Mutations in a minibinder against a PemK/MazF family toxin

The target was a type II toxin-antitoxin system PemK/MazF family toxin from Lactobacillaceae.

Target sequence: MAKKLYWAYVSFVDQPGGKERPVLYVREDQDSYFVYRLTTKFANKSPQIQKNYFEIIDWQAAGLPQKSCIDRGRINKLPRATTKLRHIGELTTHDIKRLAAFKS

Starting binder sequence: EELEFFTAKFTPAELREYVRLGQRYMNLVDEQEERGVPDPAADDAWRALQRFMQRVERRRRAQ

Computed backbone of the complex, before any changes:
């Protein structure tokens, strides 16, 4: 079950470049990490995009510095060779259960 | 490759500083992505957050 949160470099969606941001680790293979990125800015997104955003209720207990949503609309593939994962914490059992029931 | 940095072991003062630095950084990153223009303040905020996290890690290893 996906529950571990990390700081990791993720490319921006619609522009060149990227930045370190919190991510939810999902899985990995021999070359890549697969993660969902977290965001604090969802209010100005279309309703279609907002439906993919899962609100983390217990964000403080999970180790996040700010209220955040998980963007379930896009899996991010990060190269293992150049990606450094810095552990933040874990989703609470409450949010894990909510995430398991979440439909995009 | 995974680094173990678990915020549950922060002192109260460290947690307050983490929140301050982390909120500043995350807001700047999201603003940069919305505007589509690089912002050196976001890079500065990340470096400050990284230095803080390294200081906490050093304290934990010394204890």
């Amino acid at each position: 079950m996906a529950k571990k949160l990390y700081w990791a470099y993720v490319s921006f969606v619609d522009q060149p470049g990227g930045k370190e941001r919190p991510v939810l680790y999902v899985r990995e293979d021999q070359d890549s990490y697969f993660v969902y990125r977290l965001t604090t800015k969802f209010a100005n997104k279309s309703p279609q995009i907002q439906k993919n955003y899962f609100e983390i209720i217990d964000w403080q207990a999970a180790g996040l510095p700010q209220k955040s949503c998980i963007d379930r609309g896009r899996i991010n593939k990060l190269p293992r060779a150049t990606t450094k994962l810095r552990h933040i914490g874990e989703l609470t059992t409450h949010d894990i259960k909510r995430l398991a029931a979440f439909k995009s | 490759e995974e680094l173990e940095f678990f915020t549950a072991k922060f002192t109260p003062a460290e947690l307050r500083e983490y929140v301050r630095l982390g909120q500043r950084y995350m807001n700047l990153v999201d603003e940069q992505e919305e505007r589509g223009v690089p912002d050196p303040a976001a890079d500065d905020a990340w470096r400050a957050l990284q230095r803080f996290m390294q200081r906490v890690e050093r304290r934990r290893r010394a204890q």

All structures and binding outcomes described here were predicted by computation, and none was measured experimentally.

Trial 1 introduced F6D+G22A into the starting binder and was expected to reduce affinity. Binder F6 had rested against target G89, whereas D6 only grazed target H87 and I88. In helix 1, A22 added packing against target W7 and P65. Lost aromatic packing may have outweighed that addition, but the mutations were not tested separately.

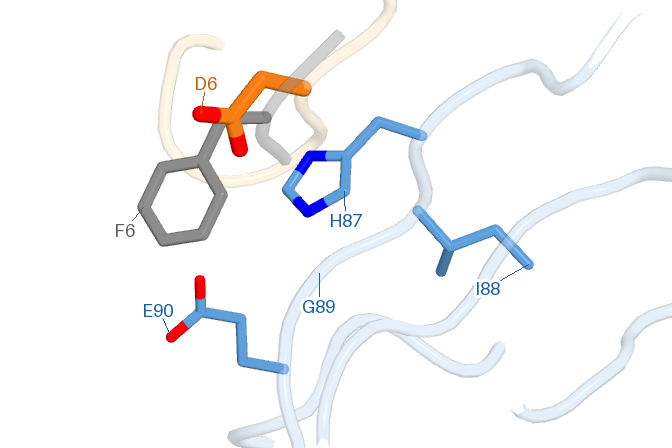
F6D near target H87, I88, G89 and E90, with the old side chain in gray, the new one in orange and target residues in blue. Here and below, any dashes link polar atoms that lie close in one sampled model; the text follows the consensus of the predictions, so the two can differ.

Trial 2, E1N+Q23G, was expected to give a stronger binder than the start. In helix 1, Q23 had hydrogen-bonded to the target P65 backbone and packed against target Q66; G23 instead bonded to Q66 through its own backbone, perhaps because glycine allowed a closer approach. Binder position 1 made no stable contact in either form, while binder Q50 gained a hydrogen bond to target R86. Both mutations were carried forward.

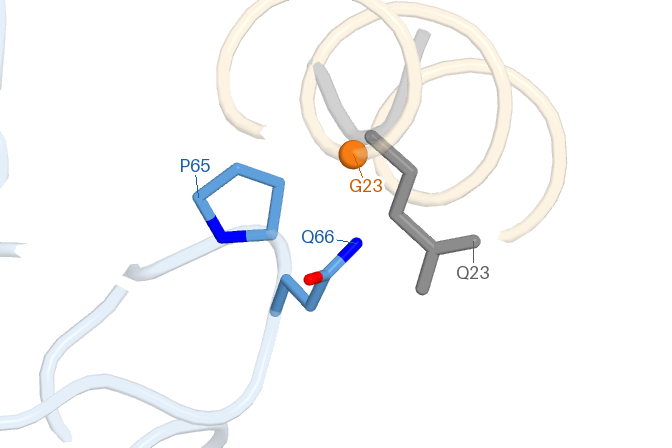
Q23G beside target P65 and Q66.

In trial 3, A42L in helix 2 was expected to reduce affinity relative to the best design so far. Leucine packed against target K19, which alanine had only brushed, but binder D43 lost its salt bridge to that lysine. Binder Q32 and W46 also lost packing against target F12 and W7, respectively, suggesting that the added bulk disturbed other contacts.

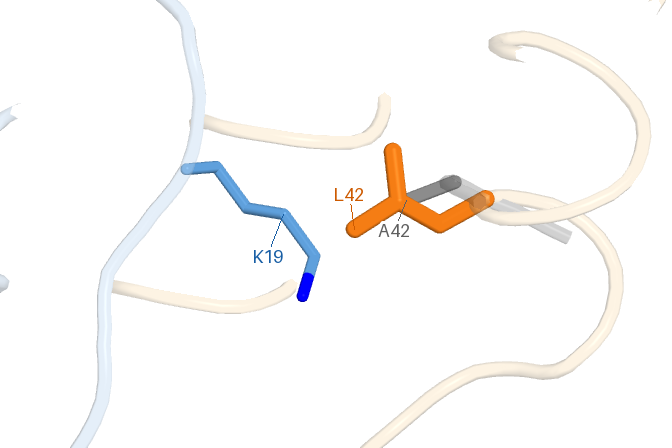
A42L beside target K19.

Trial 4 tested E34T+L49R, which was expected to be a much weaker binder. Binder position 34 was marginal to the interface with either residue. In helix 2, R49 lay against target W7 as leucine had, so the contacts alone did not explain the result. Placing a charge in this hydrophobic patch may have been costly.

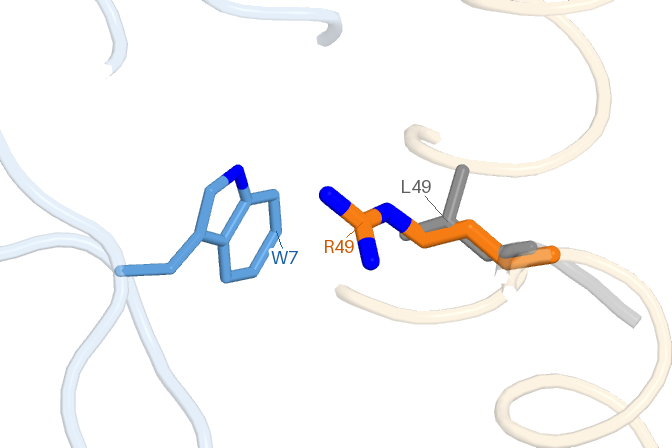
L49R beside target W7.

With F5Y+L49D, trial 5 was also expected to yield a weaker binder. The binder adopted a different pose, in which Y5 lost the packing of F5 against target A61, A62, G89 and E90. Binder D49 formed a salt bridge with target R74 in place of leucine's contact with target W7. Either mutation could have driven the rearrangement.

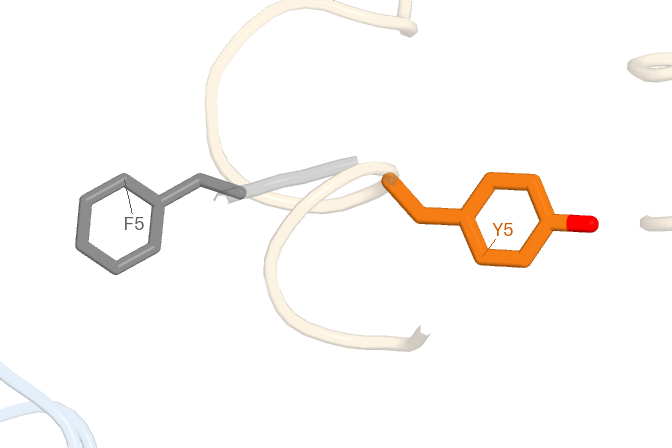
F5Y, with the old binder overlaid on the new pose and no target residue close enough to draw.

Trial 6, E4S+Q50L, was expected to leave affinity essentially unchanged. Binder S4 removed a negative charge near target E90 but lost a backbone hydrogen bond to target H87. Binder L50 packed against target R86, to which glutamine had hydrogen-bonded. These exchanges may have balanced, and neither mutation was kept.

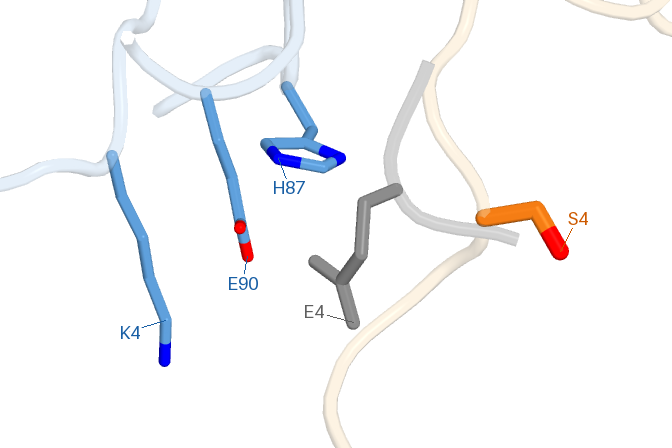
E4S near target K4, H87 and E90.

In trial 7, D30E+A42M was expected to reduce affinity sharply. Binder E30 retained the salt bridge to target R21 but lost one hydrogen bond to target T40. Binder M42 packed against target K19, and binder E33 lost its bond to the target V13 backbone. Bulk at position 42 may have hurt, as with A42L, although the longer acid could also have contributed.

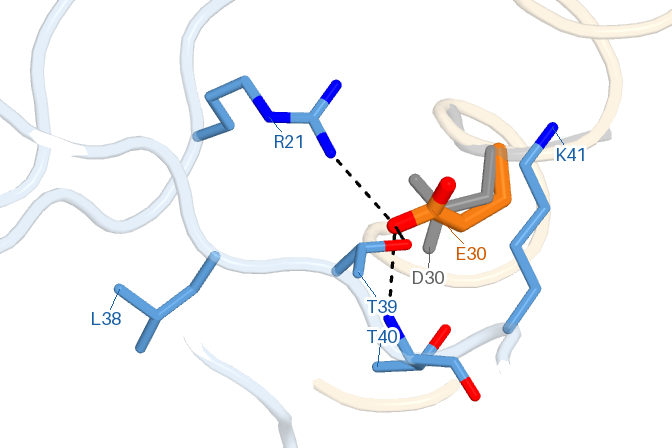
D30E among target R21, L38, T39, T40 and K41.

Trial 8 placed Y25V in helix 1, with little change in expected affinity. Valine preserved packing against target W7 but gave up tyrosine's packing and hydrogen bond with target E20. Hydrophobic contact with W7 therefore appeared sufficient here. The mutation was not retained.

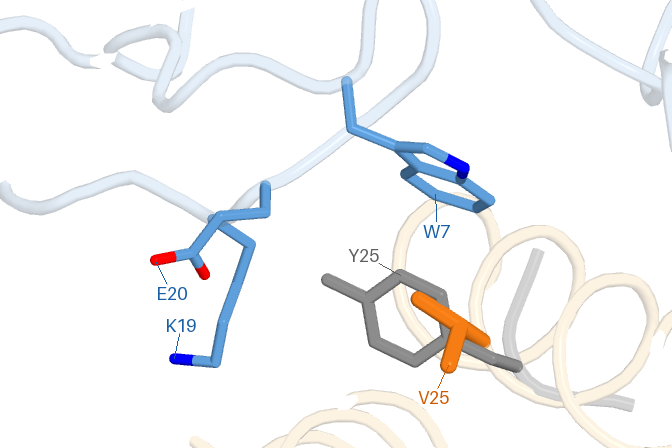
Y25V near target W7, K19 and E20.

F10L, in trial 9, was expected to enhance affinity. Neither residue at this binder loop position made a stable target contact. Binder F6 lost packing against target I88, and binder Q50 lost its bond to target R86, so the contacts offered no explanation for the gain. F10L joined the best design so far.

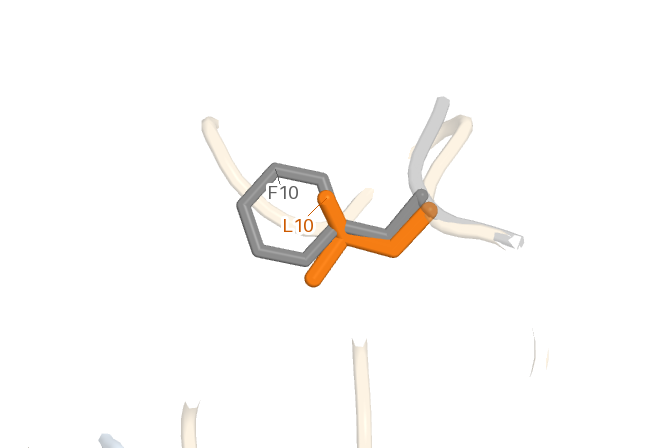
F10L, with no target residue near enough to be shown.

Trial 10 combined E4D+L15M and was expected to produce a weaker binder. Binder D4 lost the backbone hydrogen bond to target H87, while binder F5 lost some packing and F6 lost its backbone pairing with target I88. In helix 1, position 15 only skimmed target Q60 before and after. A loosened N-terminal loop was thus a plausible cause.

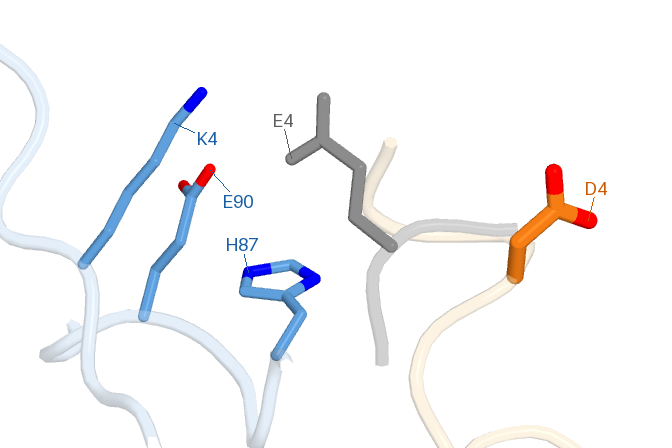
E4D near target K4, H87 and E90.

Trial 11 combined F6N+R60L and was expected to produce a stronger binder. Binder F6 had paired with the target I88 backbone, whereas N6 hydrogen-bonded to and packed against target H87. Binder E4 and F5 lost some contacts, but N1 gained hydrogen bonds to target Y33, R80 and L85. Position 60 in helix 2 had no stable contact in either form. The gain may have come from the loop settling along the target strand, although F6N was not tested alone. Both mutations were carried forward.

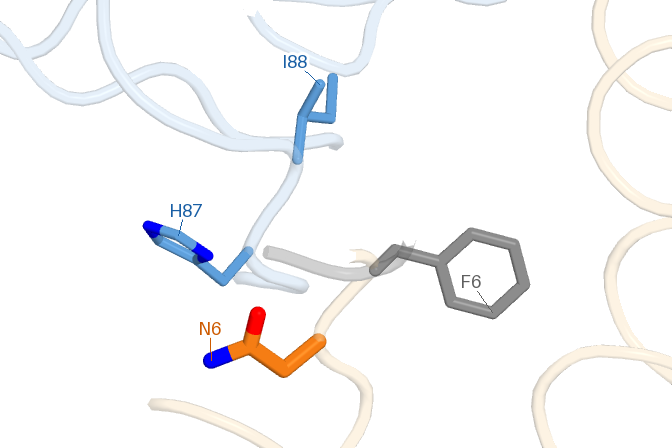
F6N beside target H87 and I88.

In trial 12, F5H was expected to reduce affinity. Binder F5 had packed against target R86 and paired with the target H87 backbone, but histidine made only glancing contact with target H87 and I88. Binder N1 also lost its bonds to target Y33, R80 and L85, suggesting that phenylalanine helped hold the whole terminal segment in place.

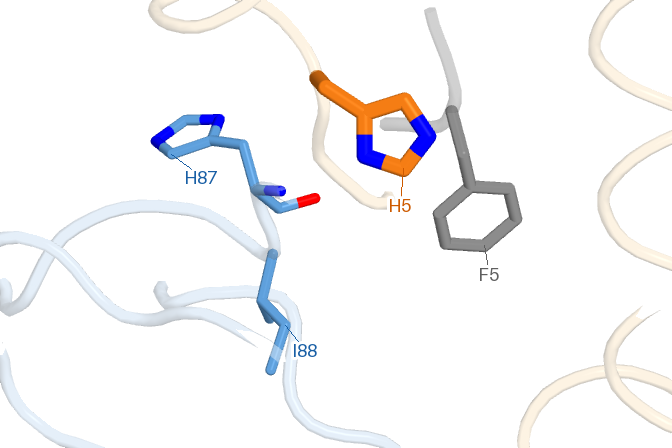
F5H near target H87 and I88, with the old binder overlaid on the new pose.

A weaker binder was expected from N1V+A42G in trial 13. Binder V1 kept backbone bonds to target Y33 and L85 but lacked asparagine's contacts with target R80 and K84. Binder G42 lost a faint contact with target K19, and binder E33 lost hydrogen bonds to target V13 and Q15. Glycine may have destabilized helix 2, although its effect was not isolated.

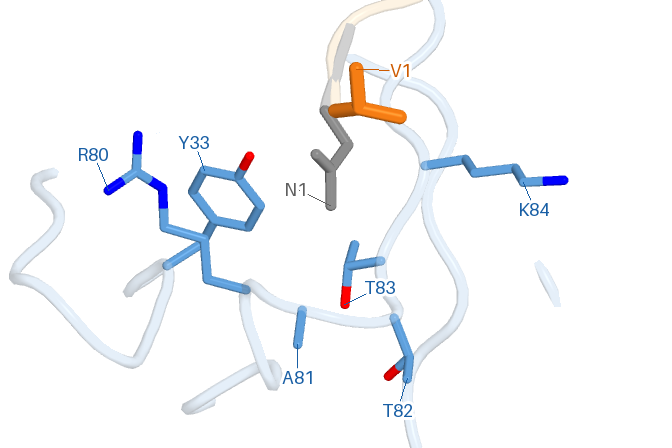
N1V near target Y33, R80, A81, T82, T83 and K84.

Trial 14 introduced D30F in helix 1, and affinity was expected to stay about the same. Aspartate's salt bridge to target R21 and hydrogen bonds to target T40 gave way to packing across target R21, P22, T39, T40 and K41. The broad aromatic surface apparently compensated for the lost polar bonds. The binder retained D30.

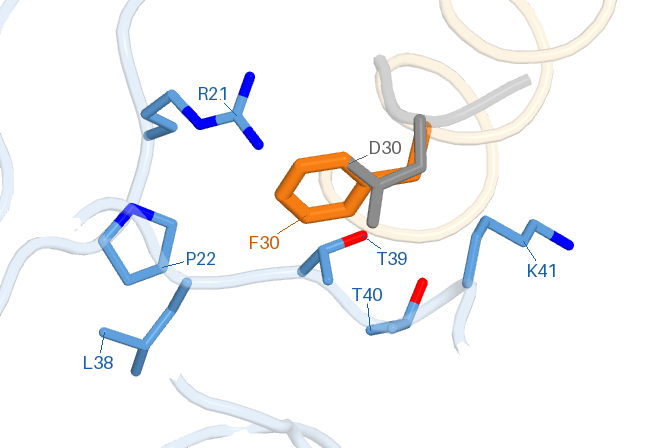
D30F among target R21, P22, L38, T39, T40 and K41.

In trial 15, Y18N+E31L was expected to reduce affinity greatly. In helix 1, Y18 had packed against target W7 and P65 and hydrogen-bonded to W7 and the target G63 backbone. The shorter asparagine scarcely reached G63 and P65. Binder E31 had only grazed target K41, and L31 made no stable contact, so losing tyrosine was the likelier cause.

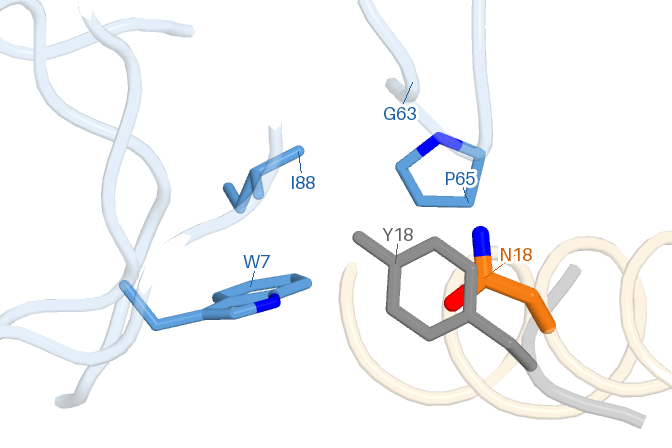
Y18N near target W7, G63, P65 and I88.

Trial 16, L3P+Y18L, was expected to give a far weaker binder. Binder P3 lost leucine's packing against target K84 and R86 and its backbone pairing with target L85, consistent with proline's lack of an amide hydrogen. Of tyrosine's contacts, binder L18 preserved only the packing against target P65. Both losses may have mattered.

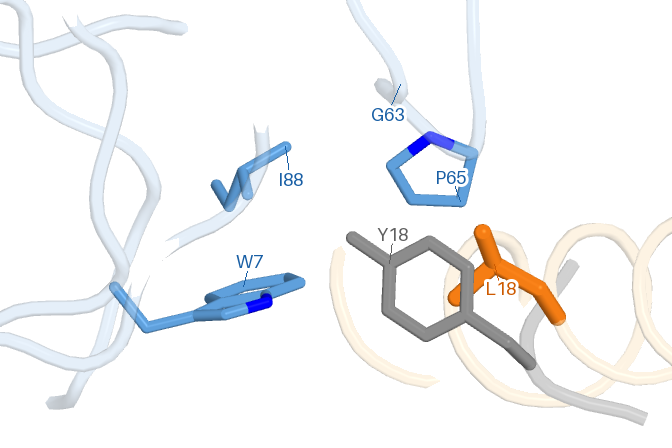
Y18L near target W7, G63, P65 and I88.

In trial 17, N1Y+L49M was expected to have no appreciable effect on affinity. Binder Y1 lost the bond to target R80 but kept backbone bonds to target Y33 and L85 and packed against target A81 and K84. Binder M49 lay against target W7 as leucine had, preserving a hydrophobic contact. Neither mutation was kept.

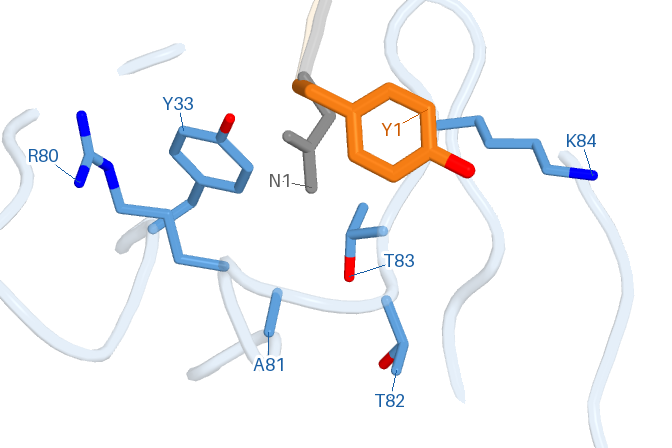
N1Y near target Y33, R80, A81, T82, T83 and K84.

The best design overall came from trial 11. It carried E1N+F6N+F10L+Q23G+R60L and was expected to be a much stronger binder than the start, with a confidently predicted interface.

Final binder sequence: NELEFNTAKLTPAELREYVRLGGRYMNLVDEQEERGVPDPAADDAWRALQRFMQRVERRLRAQ

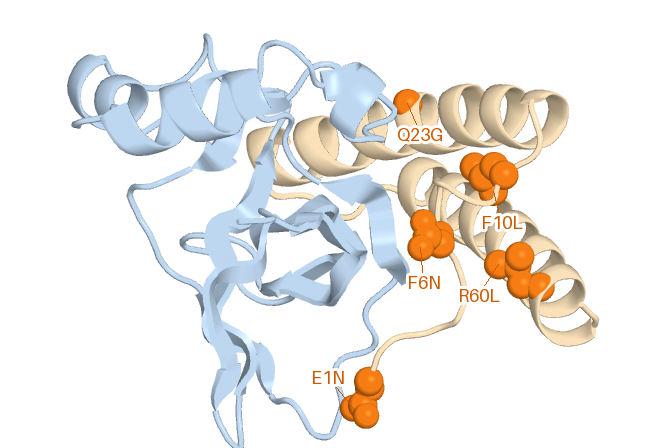
The final complex, with the target in pale blue, the binder in pale orange and side chains that differ from the start as orange spheres.

Overall, the predictions favored a binder whose N-terminal segment ran along target residues 83 to 88, with backbone pairing and hydrophobic packing from binder L3 and F5 and polar contacts from N1 and N6. Around target W7 and P65, they favored binder Y18 and hydrophobic residues at positions 25 and 49, alongside the untested M26. Binder G23, L10 and L60 accompanied predicted gains, although only L10 was tested alone. Acidic binder residues D30, E33 and D43 complemented the basic patch of target K19, R21 and R37, though position 30 also accepted phenylalanine. Alanine was preferred at binder position 42. The changes to avoid, mostly inferred from paired mutations, were proline at binder position 3, aspartate at 4 or 6, more polar rings at 5, loss of tyrosine at 18, glutamate at 30, bulk or glycine at 42, and either charge at 49.